Changing an antibody Fv against a LigA domain protein from Acidobacteriota

The starting design was an antibody Fv that sat with its heavy-chain loops against the target, an extradiol ring-cleavage dioxygenase LigAB LigA subunit domain-containing protein. All structures and binding outcomes here were predicted, and none was tested by experiment.

Target sequence: MAYRDFETFLRNLSKHPDFRAAFKKNKAKVMKEAGLSATEQALVLSGDKAGIRKYMGEKYAAAQEIQID

Starting design: VH: EVQLVQSGGGLVKPGGSLRLSCAASGIIFLVHDFSWVRQAPGKGLEWVSVIDYSSNAHYADSVKGRFTISRDNSKNTLYLQMNSLRAEDTAVYYCARNYYINHIFVGFDYWGQGTLVTVSS VL: DIQMTQSPSSLSASVGDRVTITCRASQSISSYLNWYQQKPGKAPKLLIYAASRLHSGVPSRFSGSGSETEFTLTISSLHPDDFATYYCQQNYPDTPITFGQGTKVEIK

Co-folded model of the target and the binder:
């Protein structure tokens, strides 16, 4: 059940070319079906890395550095 | 329209093998977890196995070491390889999507049509 | 493994009746309980999740209640379409998924 959270979505996007290709084809559908909230979807689309780190820290208490393409 | 279309069932002797397939359409296959759930004739439902995107798999004790769940994200297809089949494995096998809301599993919301596997001498 | 026991195993009812089905868990599962409807020859259909939340498109005559070890599915006024077998299913974290044995609702 490892990719049922936002951290896992971002990690898959960073590490898996097939996931990135699917995301590039249809960003909205991929994010919706991966279960991202509206807030999470806006963070991904905007590329707000500081906002993502703050959101992750608030949600998971021990945030790690996250890269987004 | 979401569809899970199954194939690969049939009649097999004890000790034999079969591979079941479940082809998905209408969803982004690679972002979902999928399960196999079976139902022996006239009996209730039994969860068999689950697989996530990273191919992390979990199995019911009754099938561990004999069954292997796998996925091919390029073909949008889920598989169940069943080896060392026993009479008690006779069932209709369903594939199903594990549905999540706010990162919580909320059940199986899409199901395939079911495939009969009969294990008999 | 967490055993799920439904009662009754079957019941007969008339259109318009209030129907109540119970599901008991062998240990506390908080509210990690789902209900499914299944008609002969068809795949199960999700009705209720998280013990009490209605799945999208399910009629409001279906409701769920309970927590911990005792759970109830209620059909407030039975429709002809509701004659089916109903299953509870637990998904408590870090445990194998298990289903109840089913409750068949038949026309009287």
């Amino acid at each position: 059940m490892a990719y049922r959270d936002f951290e896992t979505f971002l990690r898959n996007l960073s590490k898996h070319p097939d996931f990135r290709a699917a995301f590039k084809k249809n960003k909205a559908k991929v994010m919706k079906e991966a279960g991202l909230s509206a807030t999470e979807q806006a963070l991904v689309l905007s590329g707000d890395k500081a906002g993502i780190r703050k959101y992750m820290g608030e949600k998971y208490a021990a945030a790690q550095e996250i890269q987004i393409d | 329209e979401v569809q899970l279309v199954q194939s690969g069932g049939g009649l097999v002797k004890p000790g034999g093998s079969l591979r079941l397939s479940c082809a998905a359409s209408g969803i982004i296959f690679l972002v979902h977890d999928f399960s196999w759930v079976r139902q022996a004739p006239g009996k209730g439902l039994e969860w068999v196995s689950v697989i996530d995107y990273s191919s992390n798999a979990h199995y019911a004790d009754s099938v561990k070491g004999r069954f292997t769940i796998s996925r091919d994200n390029s073909k949008n297809t889920l598989y169940l390889q069943m080896n060392s089949l026993r009479a008690e494995d006779t069932a209709v096998y369903y594939c199903a999507r594990n549905y999540y809301i706010n990162h919580i599993f909320v059940g199986f919301d899409y199901w395939g049509q079911g495939t009969l596997v009969t294990v008999s001498s | 493994d967490i055993q799920m026991t439904q009662s009754p195993s079957s019941l007969s009812a008339s259109v318009g009746d209030r129907v109540t089905i119970t599901c008991r868990a062998s240990q506390s599962i908080s509210s990690y309980l789902n209900w499914y409807q299944q008609k002969p020859g068809k795949a199960p259909k999700l009705l209720i999740y998280a013990a009490s939340r209605l799945h999208s498109g399910v009629p409001s005559r279906f409701s769920g209640s309970g927590s911990e070890t005792e759970f109830t599915l209620t059909i407030s006024s039975l429709h002809p379409d509701d004659f089916a077998t109903y299953y509870c299913q637990q998904n408590y974290p870090d445990t194998p998924i298990t289903f109840g044995q089913g409750t068949k609702v038949e026309i009287k």

Binder residues are called heavy or light and numbered sequentially along each chain. In CDR-H1, heavy Ile28 lay against target Lys29, Val30 and Glu33, heavy Leu30 against target Phe19 and Ala22, and heavy Val31 against target Phe19, Glu33 and Ala34. Heavy Tyr53 in CDR-H2 touched target Asn12, while heavy Tyr100 and His103 in CDR-H3 met Arg4 in the target's N-terminal loop. Each step was made on the best design so far, called the template.

1. Heavy Val31→His + Tyr100→Asp. The predicted binding verdict was much worse. The variant had no reliable pose, so its contacts could not be read. Histidine may have crowded the space beside target Phe19 and Ala34, and aspartate, despite its complementary charge, removed a ring that had rested on target Arg4.

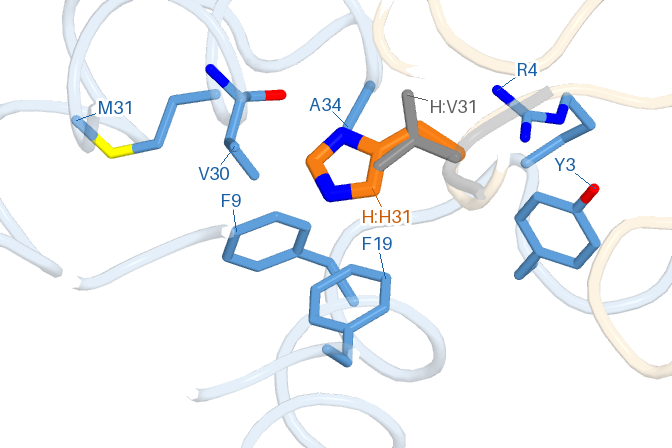
Heavy Val31→His laid onto the template's pose near target Phe19 and Ala34, with the old side chain gray, the new one orange and target residues blue. Only one of the repeated predictions is pictured each time, with dashes for its possible hydrogen bonds; the text counts only contacts that most of the models share.

2. Heavy Gly26→Arg + Ile28→Thr + Leu30→Phe + Asp52→Gln. The effect on predicted binding was strongly negative, and no dependable complex emerged. Heavy Gly26 had made a backbone hydrogen bond to target Lys29, and heavy Ile28 and Leu30 had covered helical surface. Reshaping so much of CDR-H1 plausibly spoiled that fit.

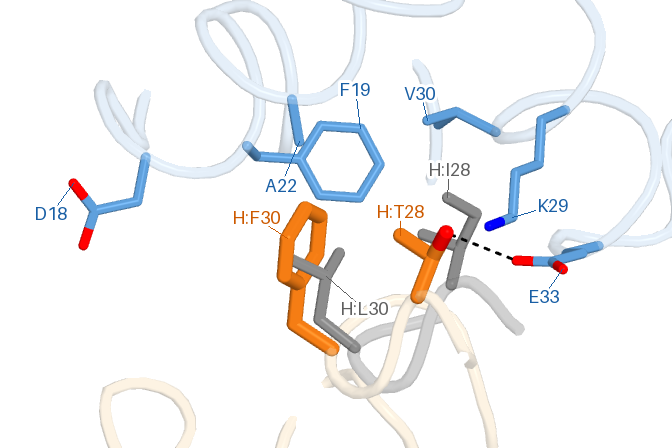
Heavy Ile28→Thr and Leu30→Phe with target Phe19, Ala22, Lys29 and Glu33.

3. Heavy Val31→Leu + His32→Phe + Asp33→Ala + His103→Tyr. This variant was one to drop, predicted to bind far worse, and its placement was uncertain. Heavy His32 had hydrogen-bonded to target Glu33, which a phenylalanine side chain cannot do, and heavy His103 to the backbone of target Arg4. No single change could be blamed.

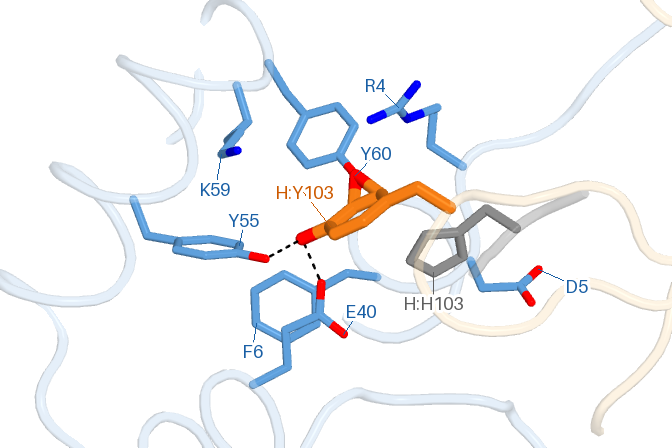
Heavy His103→Tyr with target Arg4, Asp5, Phe6 and Glu40.

4. Heavy Tyr53→Trp + Tyr99→Asn + Tyr100→Phe + light Asp94→Pro. With these changes, the binder was predicted to hold the target more tightly, and it became the template. The pose shifted. Where tyrosine had rested on target Asn12, heavy Trp53 lay against target Tyr3, Arg4, Thr8, Phe9 and Phe19 and hydrogen-bonded to the backbone of target Ala2 and Tyr3. Heavy Phe100 only grazed target Arg4, and heavy Asn99 and light Pro94 made no lasting contact. The broad indole ring was therefore the likeliest contributor, though it was not tested alone.

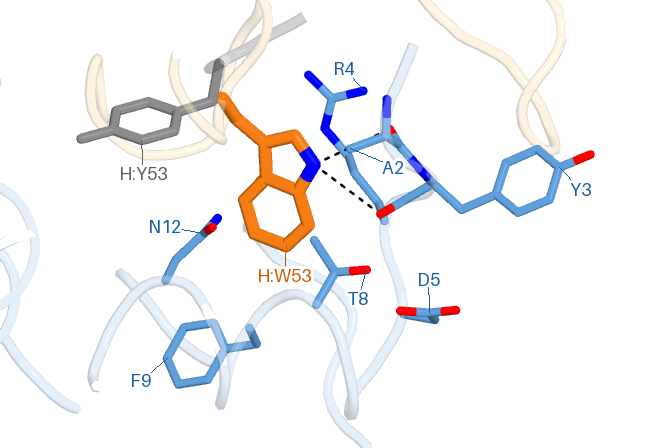
Heavy Tyr53→Trp with target Ala2, Tyr3, Arg4, Thr8, Phe9 and Asn12.

5. Heavy Ile28→Leu + Ser54→Val + Asn98→Ser + Phe100→Gly. The verdict on modelled binding was a steep decline, with no trustworthy pose. Valine lacked the hydroxyl through which heavy Ser54 had bonded to target Asn12, and glycine may have made CDR-H3 too flexible.

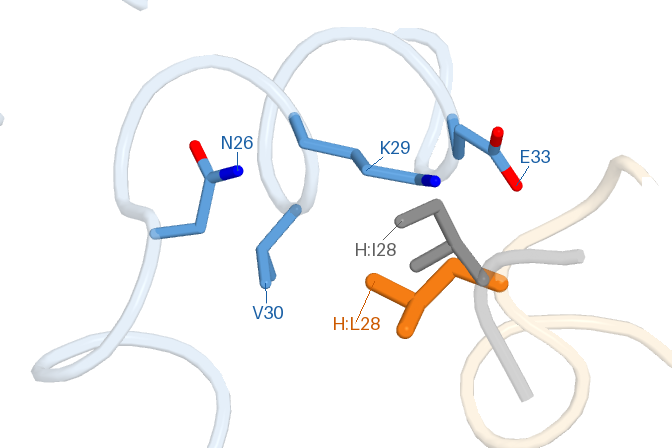
Heavy Ile28→Leu with target Lys29, Val30 and Glu33.

6. Heavy Trp53→Tyr + Phe100→Tyr. The computed effect on binding was negative. Both starting tyrosines were back, and the pose moved. Heavy Tyr100 lay against target Tyr3 and Arg4. Heavy Tyr53 still reached target Phe19, but lost its packing against target Tyr3 and Phe9 and its bonds to the N-terminal backbone. Because heavy Asn99 and light Pro94 remained, this suggested that the reverted pair had contributed to the gain in step 4. The template kept heavy Trp53 and Phe100.

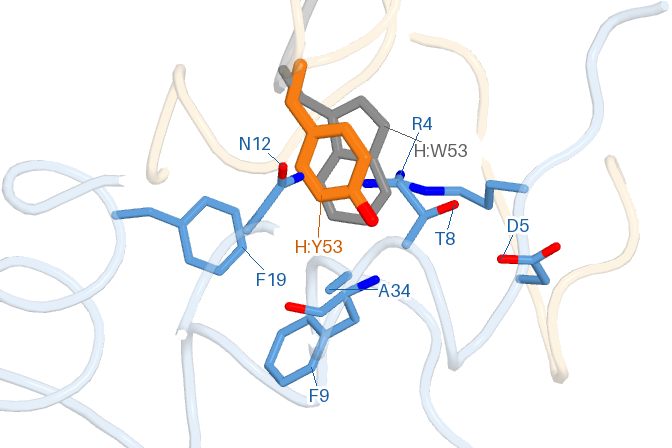
Heavy Trp53→Tyr with target Arg4, Thr8, Phe9, Asn12 and Phe19.

7. Heavy Leu30→Asn + Val31→Glu + Asp52→Asn + Ser54→Met. The variant was dropped, with far weaker binding expected and no convincing placement. Heavy Leu30 had covered target Phe19, Ala22, Phe23 and Val30, a nonpolar patch probably ill suited to asparagine. The new glutamate may also have been repelled by target Glu33.

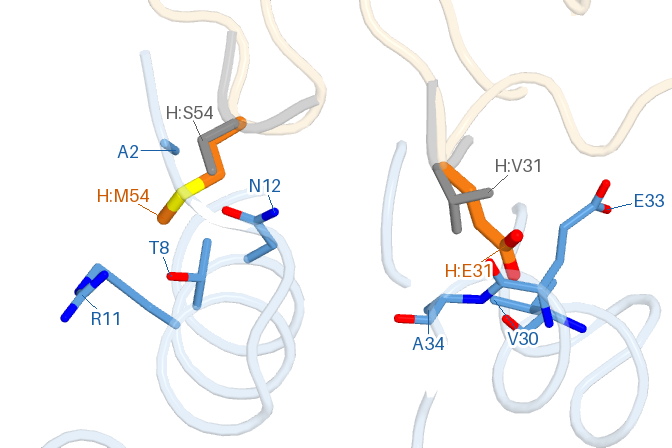
Heavy Val31→Glu and Ser54→Met laid onto the template's pose, with target Thr8, Asn12, Glu33 and Ala34.

8. Heavy Ile28→Glu + His32→Tyr + Trp53→Ile + His103→Ser. Once these were in place, the binder was predicted to bind much more loosely and could not be positioned reliably. Likely costs included the loss of the heavy Trp53 and His103 rings from target Tyr3 and Arg4, and a new negative charge near target Glu33.

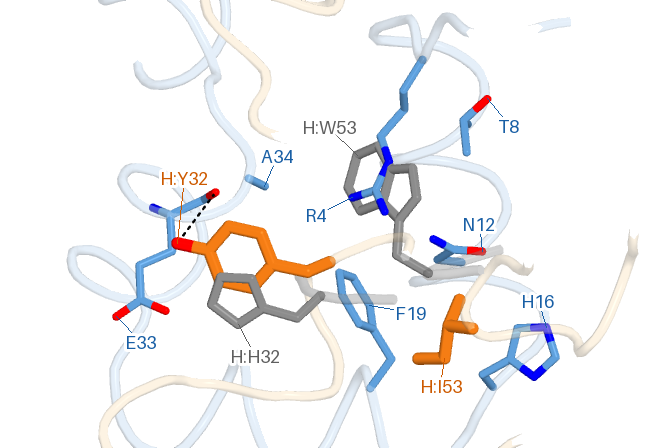
Heavy Trp53→Ile and His32→Tyr with target Arg4, Thr8, Phe19 and Glu33.

9. Heavy Asp52→Gly + Ser54→Asp + Phe100→Leu + His103→Ser. Predicted binding came out much worse. Heavy Gly52 lost the hydrogen bond to the backbone of target Ala2, and heavy Asp54 lost those to target Asn12 and His16. Heavy Leu100 leaned on target Arg4, while heavy Ser103 traded ring packing for a bond to that residue's backbone. These new contacts apparently did not compensate.

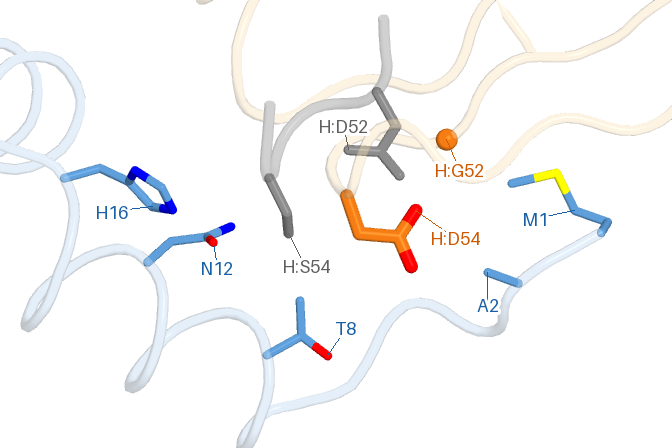
Heavy Ser54→Asp and Asp52→Gly with target Ala2, Thr8, Asn12 and His16.

10. Heavy Leu30→Trp + Trp53→His. The modelled effect on binding was sharply negative, leaving no credible pose. Histidine was probably too small to span the surface from target Tyr3 to Phe19, and tryptophan may have been too bulky for the space at heavy position 30.

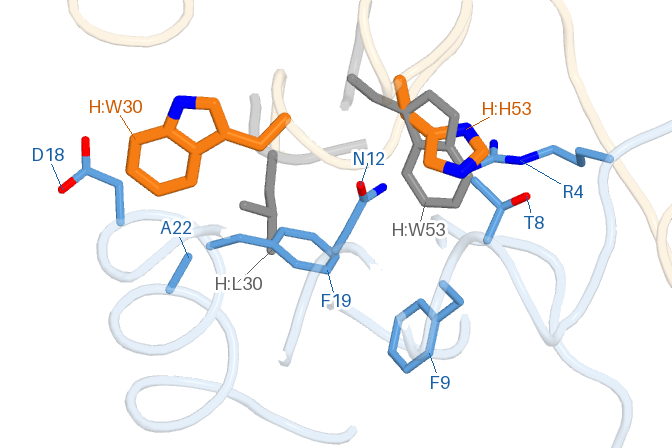
Heavy Trp53→His and Leu30→Trp with target Arg4, Phe9, Phe19 and Ala22.

11. Heavy Leu30→Ile + His32→Ser. This variant was a keeper, predicted to bind better, and became the template. Local contacts did not explain it: heavy Ile30 touched target Asp18 and Phe19 but left Ala22, Phe23 and Val30, and heavy Ser32 stayed as peripheral as the histidine. The pose shifted, however, bringing heavy Val31 onto target Phe19, heavy Asp33 onto target Arg4, and the heavy Gly26 backbone into a hydrogen bond with target Lys29. This reseating may have outweighed the loss of CDR-H2 bonds to target Asn12 and His16.

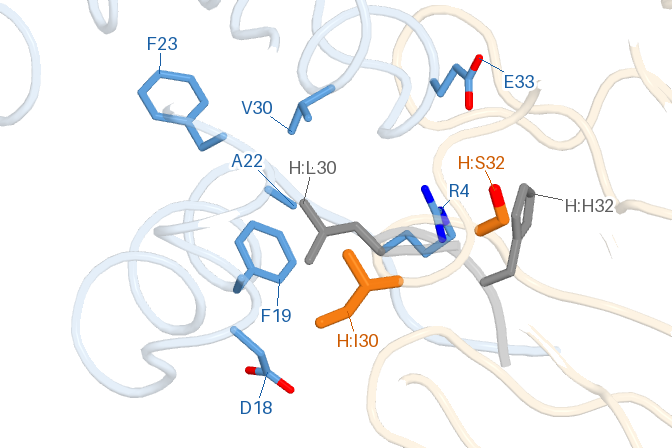
Heavy Leu30→Ile and His32→Ser with target Arg4, Asp18, Phe19 and Glu33.

12. Heavy Val31→Ile + Ser32→His + Trp53→Tyr + light Pro93→Ile. The computed binding verdict was far worse. Heavy Ile31 kept the valine's contacts, heavy His32 bonded to target Glu33, and light Ile93 made no stable contact. Heavy Tyr53, however, reached only target Thr8 and Asn12, giving up Arg4, Phe9, Phe19 and Ala34. That looked like the main cost, along with heavy Ile30 slipping off target Phe19 and heavy Asp33 off target Arg4.

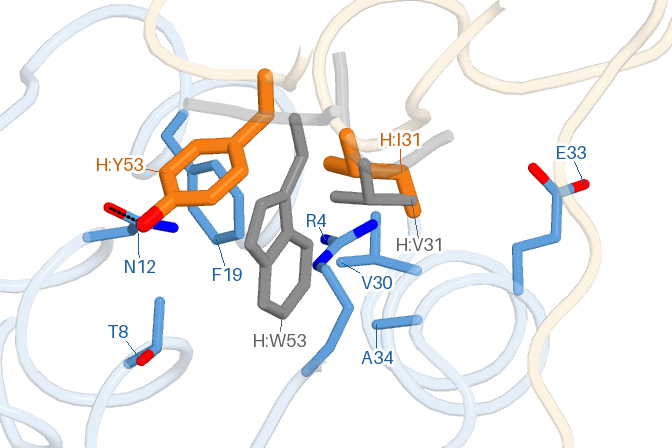
Heavy Trp53→Tyr and Val31→Ile with target Thr8, Asn12, Phe19 and Ala34.

13. Heavy Ile27→Asp + Val31→Lys + Asp33→Tyr + Trp53→Gln. The expected effect on binding was heavily negative, and the pose was unresolved. Tyrosine could not keep the salt bridge from heavy Asp33 to target Arg4, and lysine and glutamine were probably poor partners for target Phe19.

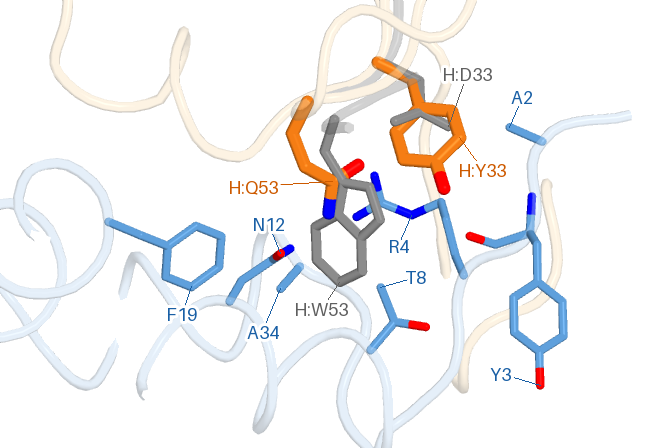
Heavy Trp53→Gln and Asp33→Tyr laid onto the template's pose, with target Arg4, Thr8 and Phe19.

14. Heavy Val31→Met + Asp33→Gly. This one was discarded, predicted to bind far worse and lacking a reliable pose even with heavy Trp53 intact. Glycine removed the charge partner of target Arg4, and the longer methionine may not have fitted beside target Phe19 and Ala34.

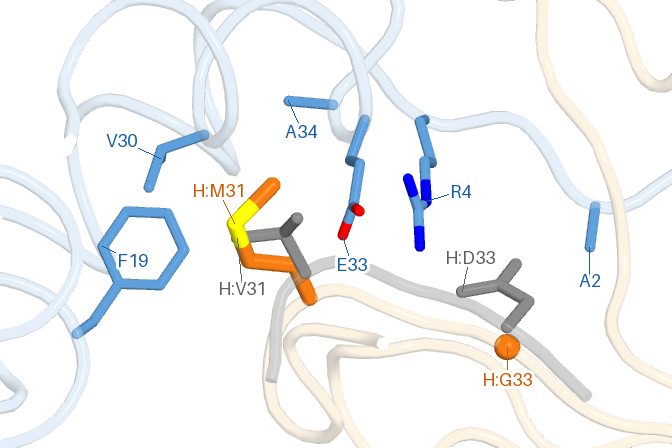
Heavy Val31→Met and Asp33→Gly with target Arg4, Phe19, Glu33 and Ala34.

15. Heavy Ser32→Leu + Ser54→Thr + Phe100→Leu + Ile101→Leu. Carrying these changes, the binder was modelled as binding much more loosely. The contacts offered no clear reason. Heavy Leu32 gained packing against target Glu33, heavy Leu100 still met target Arg4, and the other two stayed at the fringe.

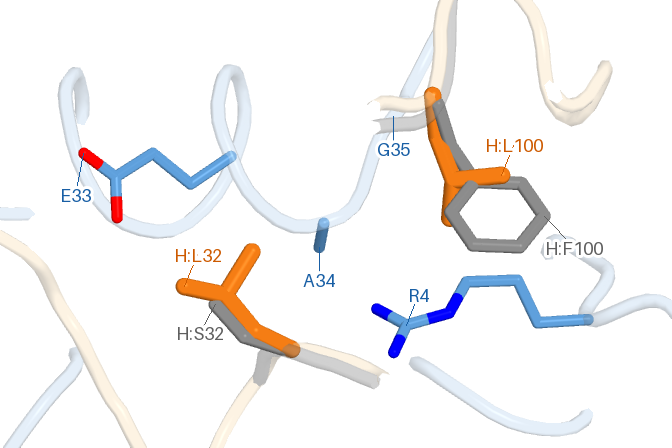
Heavy Phe100→Leu and Ser32→Leu with target Arg4 and Glu33.

16. Heavy Ile30→Asn + Ile101→Ala. Predicted binding worsened greatly. Heavy Asn30 hydrogen-bonded to the backbone of target Asp18 but no longer covered target Phe19, and CDR-H2 lost packing against target Met1 and Ala2. Heavy position 101 only brushed target Gly35 either way, so the lost nonpolar contact at heavy position 30 seemed the likelier cause.

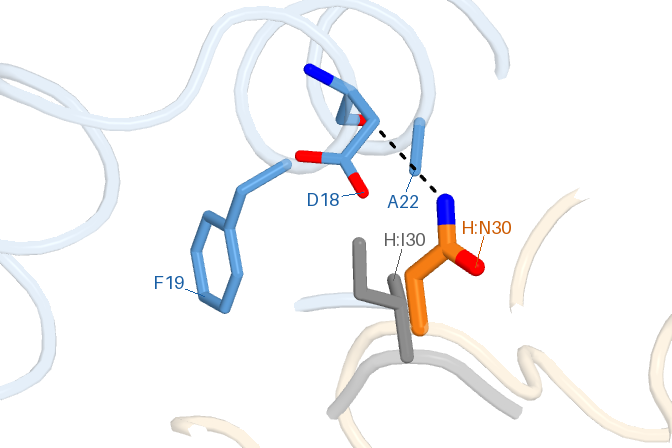
Heavy Ile30→Asn with target Asp18, Phe19 and Ala22.

17. Heavy Ile27→His + His103→Arg. The effect on computed binding was strongly negative. Heavy His103 had nestled against target Asp5, Phe6, Leu36 and Glu40, with hydrogen bonds to target Glu40 and the backbone of Arg4 and Gly35. Arginine kept only the packing against target Asp5, suggesting that shape mattered more here than positive charge. Heavy Ile27 had little contact to lose, though its replacement may have disturbed CDR-H1.

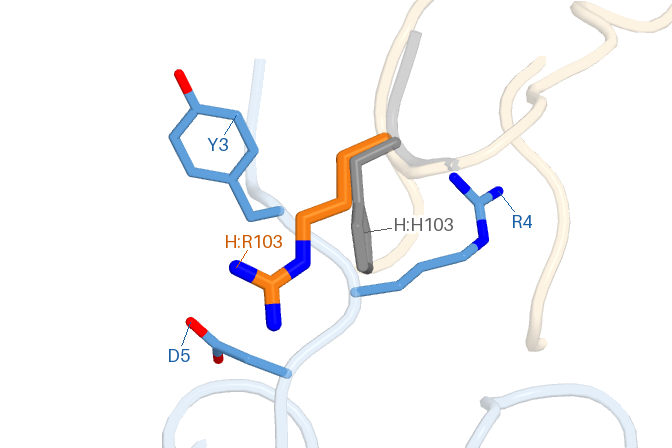
Heavy His103→Arg, with the template laid onto the new pose, near target Tyr3, Arg4 and Asp5.

The best design overall came from step 11 and carried heavy Leu30→Ile + His32→Ser + Tyr53→Trp + Tyr99→Asn + Tyr100→Phe + light Asp94→Pro. It was predicted to bind far better than the start, with moderate confidence in its modelled interface.

Final design: VH: EVQLVQSGGGLVKPGGSLRLSCAASGIIFIVSDFSWVRQAPGKGLEWVSVIDWSSNAHYADSVKGRFTISRDNSKNTLYLQMNSLRAEDTAVYYCARNNFINHIFVGFDYWGQGTLVTVSS VL: DIQMTQSPSSLSASVGDRVTITCRASQSISSYLNWYQQKPGKAPKLLIYAASRLHSGVPSRFSGSGSETEFTLTISSLHPDDFATYYCQQNYPPTPITFGQGTKVEIK

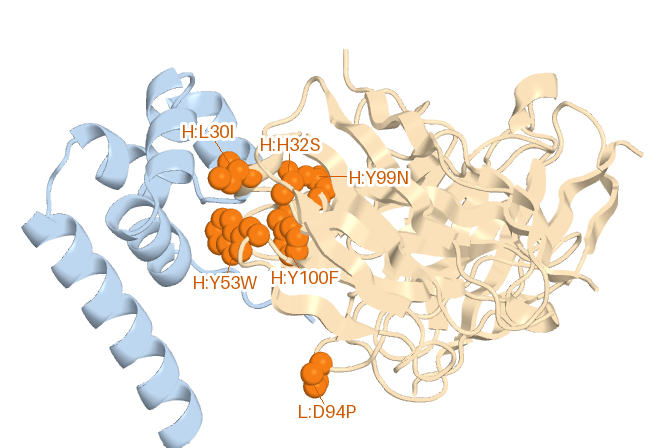
The whole final complex, with the target pale blue, the binder pale orange and side chains that differ from the start as orange spheres.

The predictions favored a nonpolar cluster around target Phe19: a broad tryptophan at heavy 53 and compact, branched side chains at heavy 30 and 31, with heavy Ile28 on the adjoining helix. Around target Arg4 they favored an acid at heavy 33 and an aromatic ring at heavy 100, while heavy His103 both packed and hydrogen-bonded between the N-terminal loop and target Glu40. Heavy Arg97 formed a salt bridge with target Glu33, and heavy Trp47, Val50 and His58 and light Ile97 surrounded target Met1, though none of these was varied.

The predictions disfavored variants with smaller residues at heavy 53, polar residues at heavy 28 or 30, larger ones at heavy 30 or 31, or replacements for heavy Asp33 or His103. Every step combined changes, so these preferences for single positions remained inferences.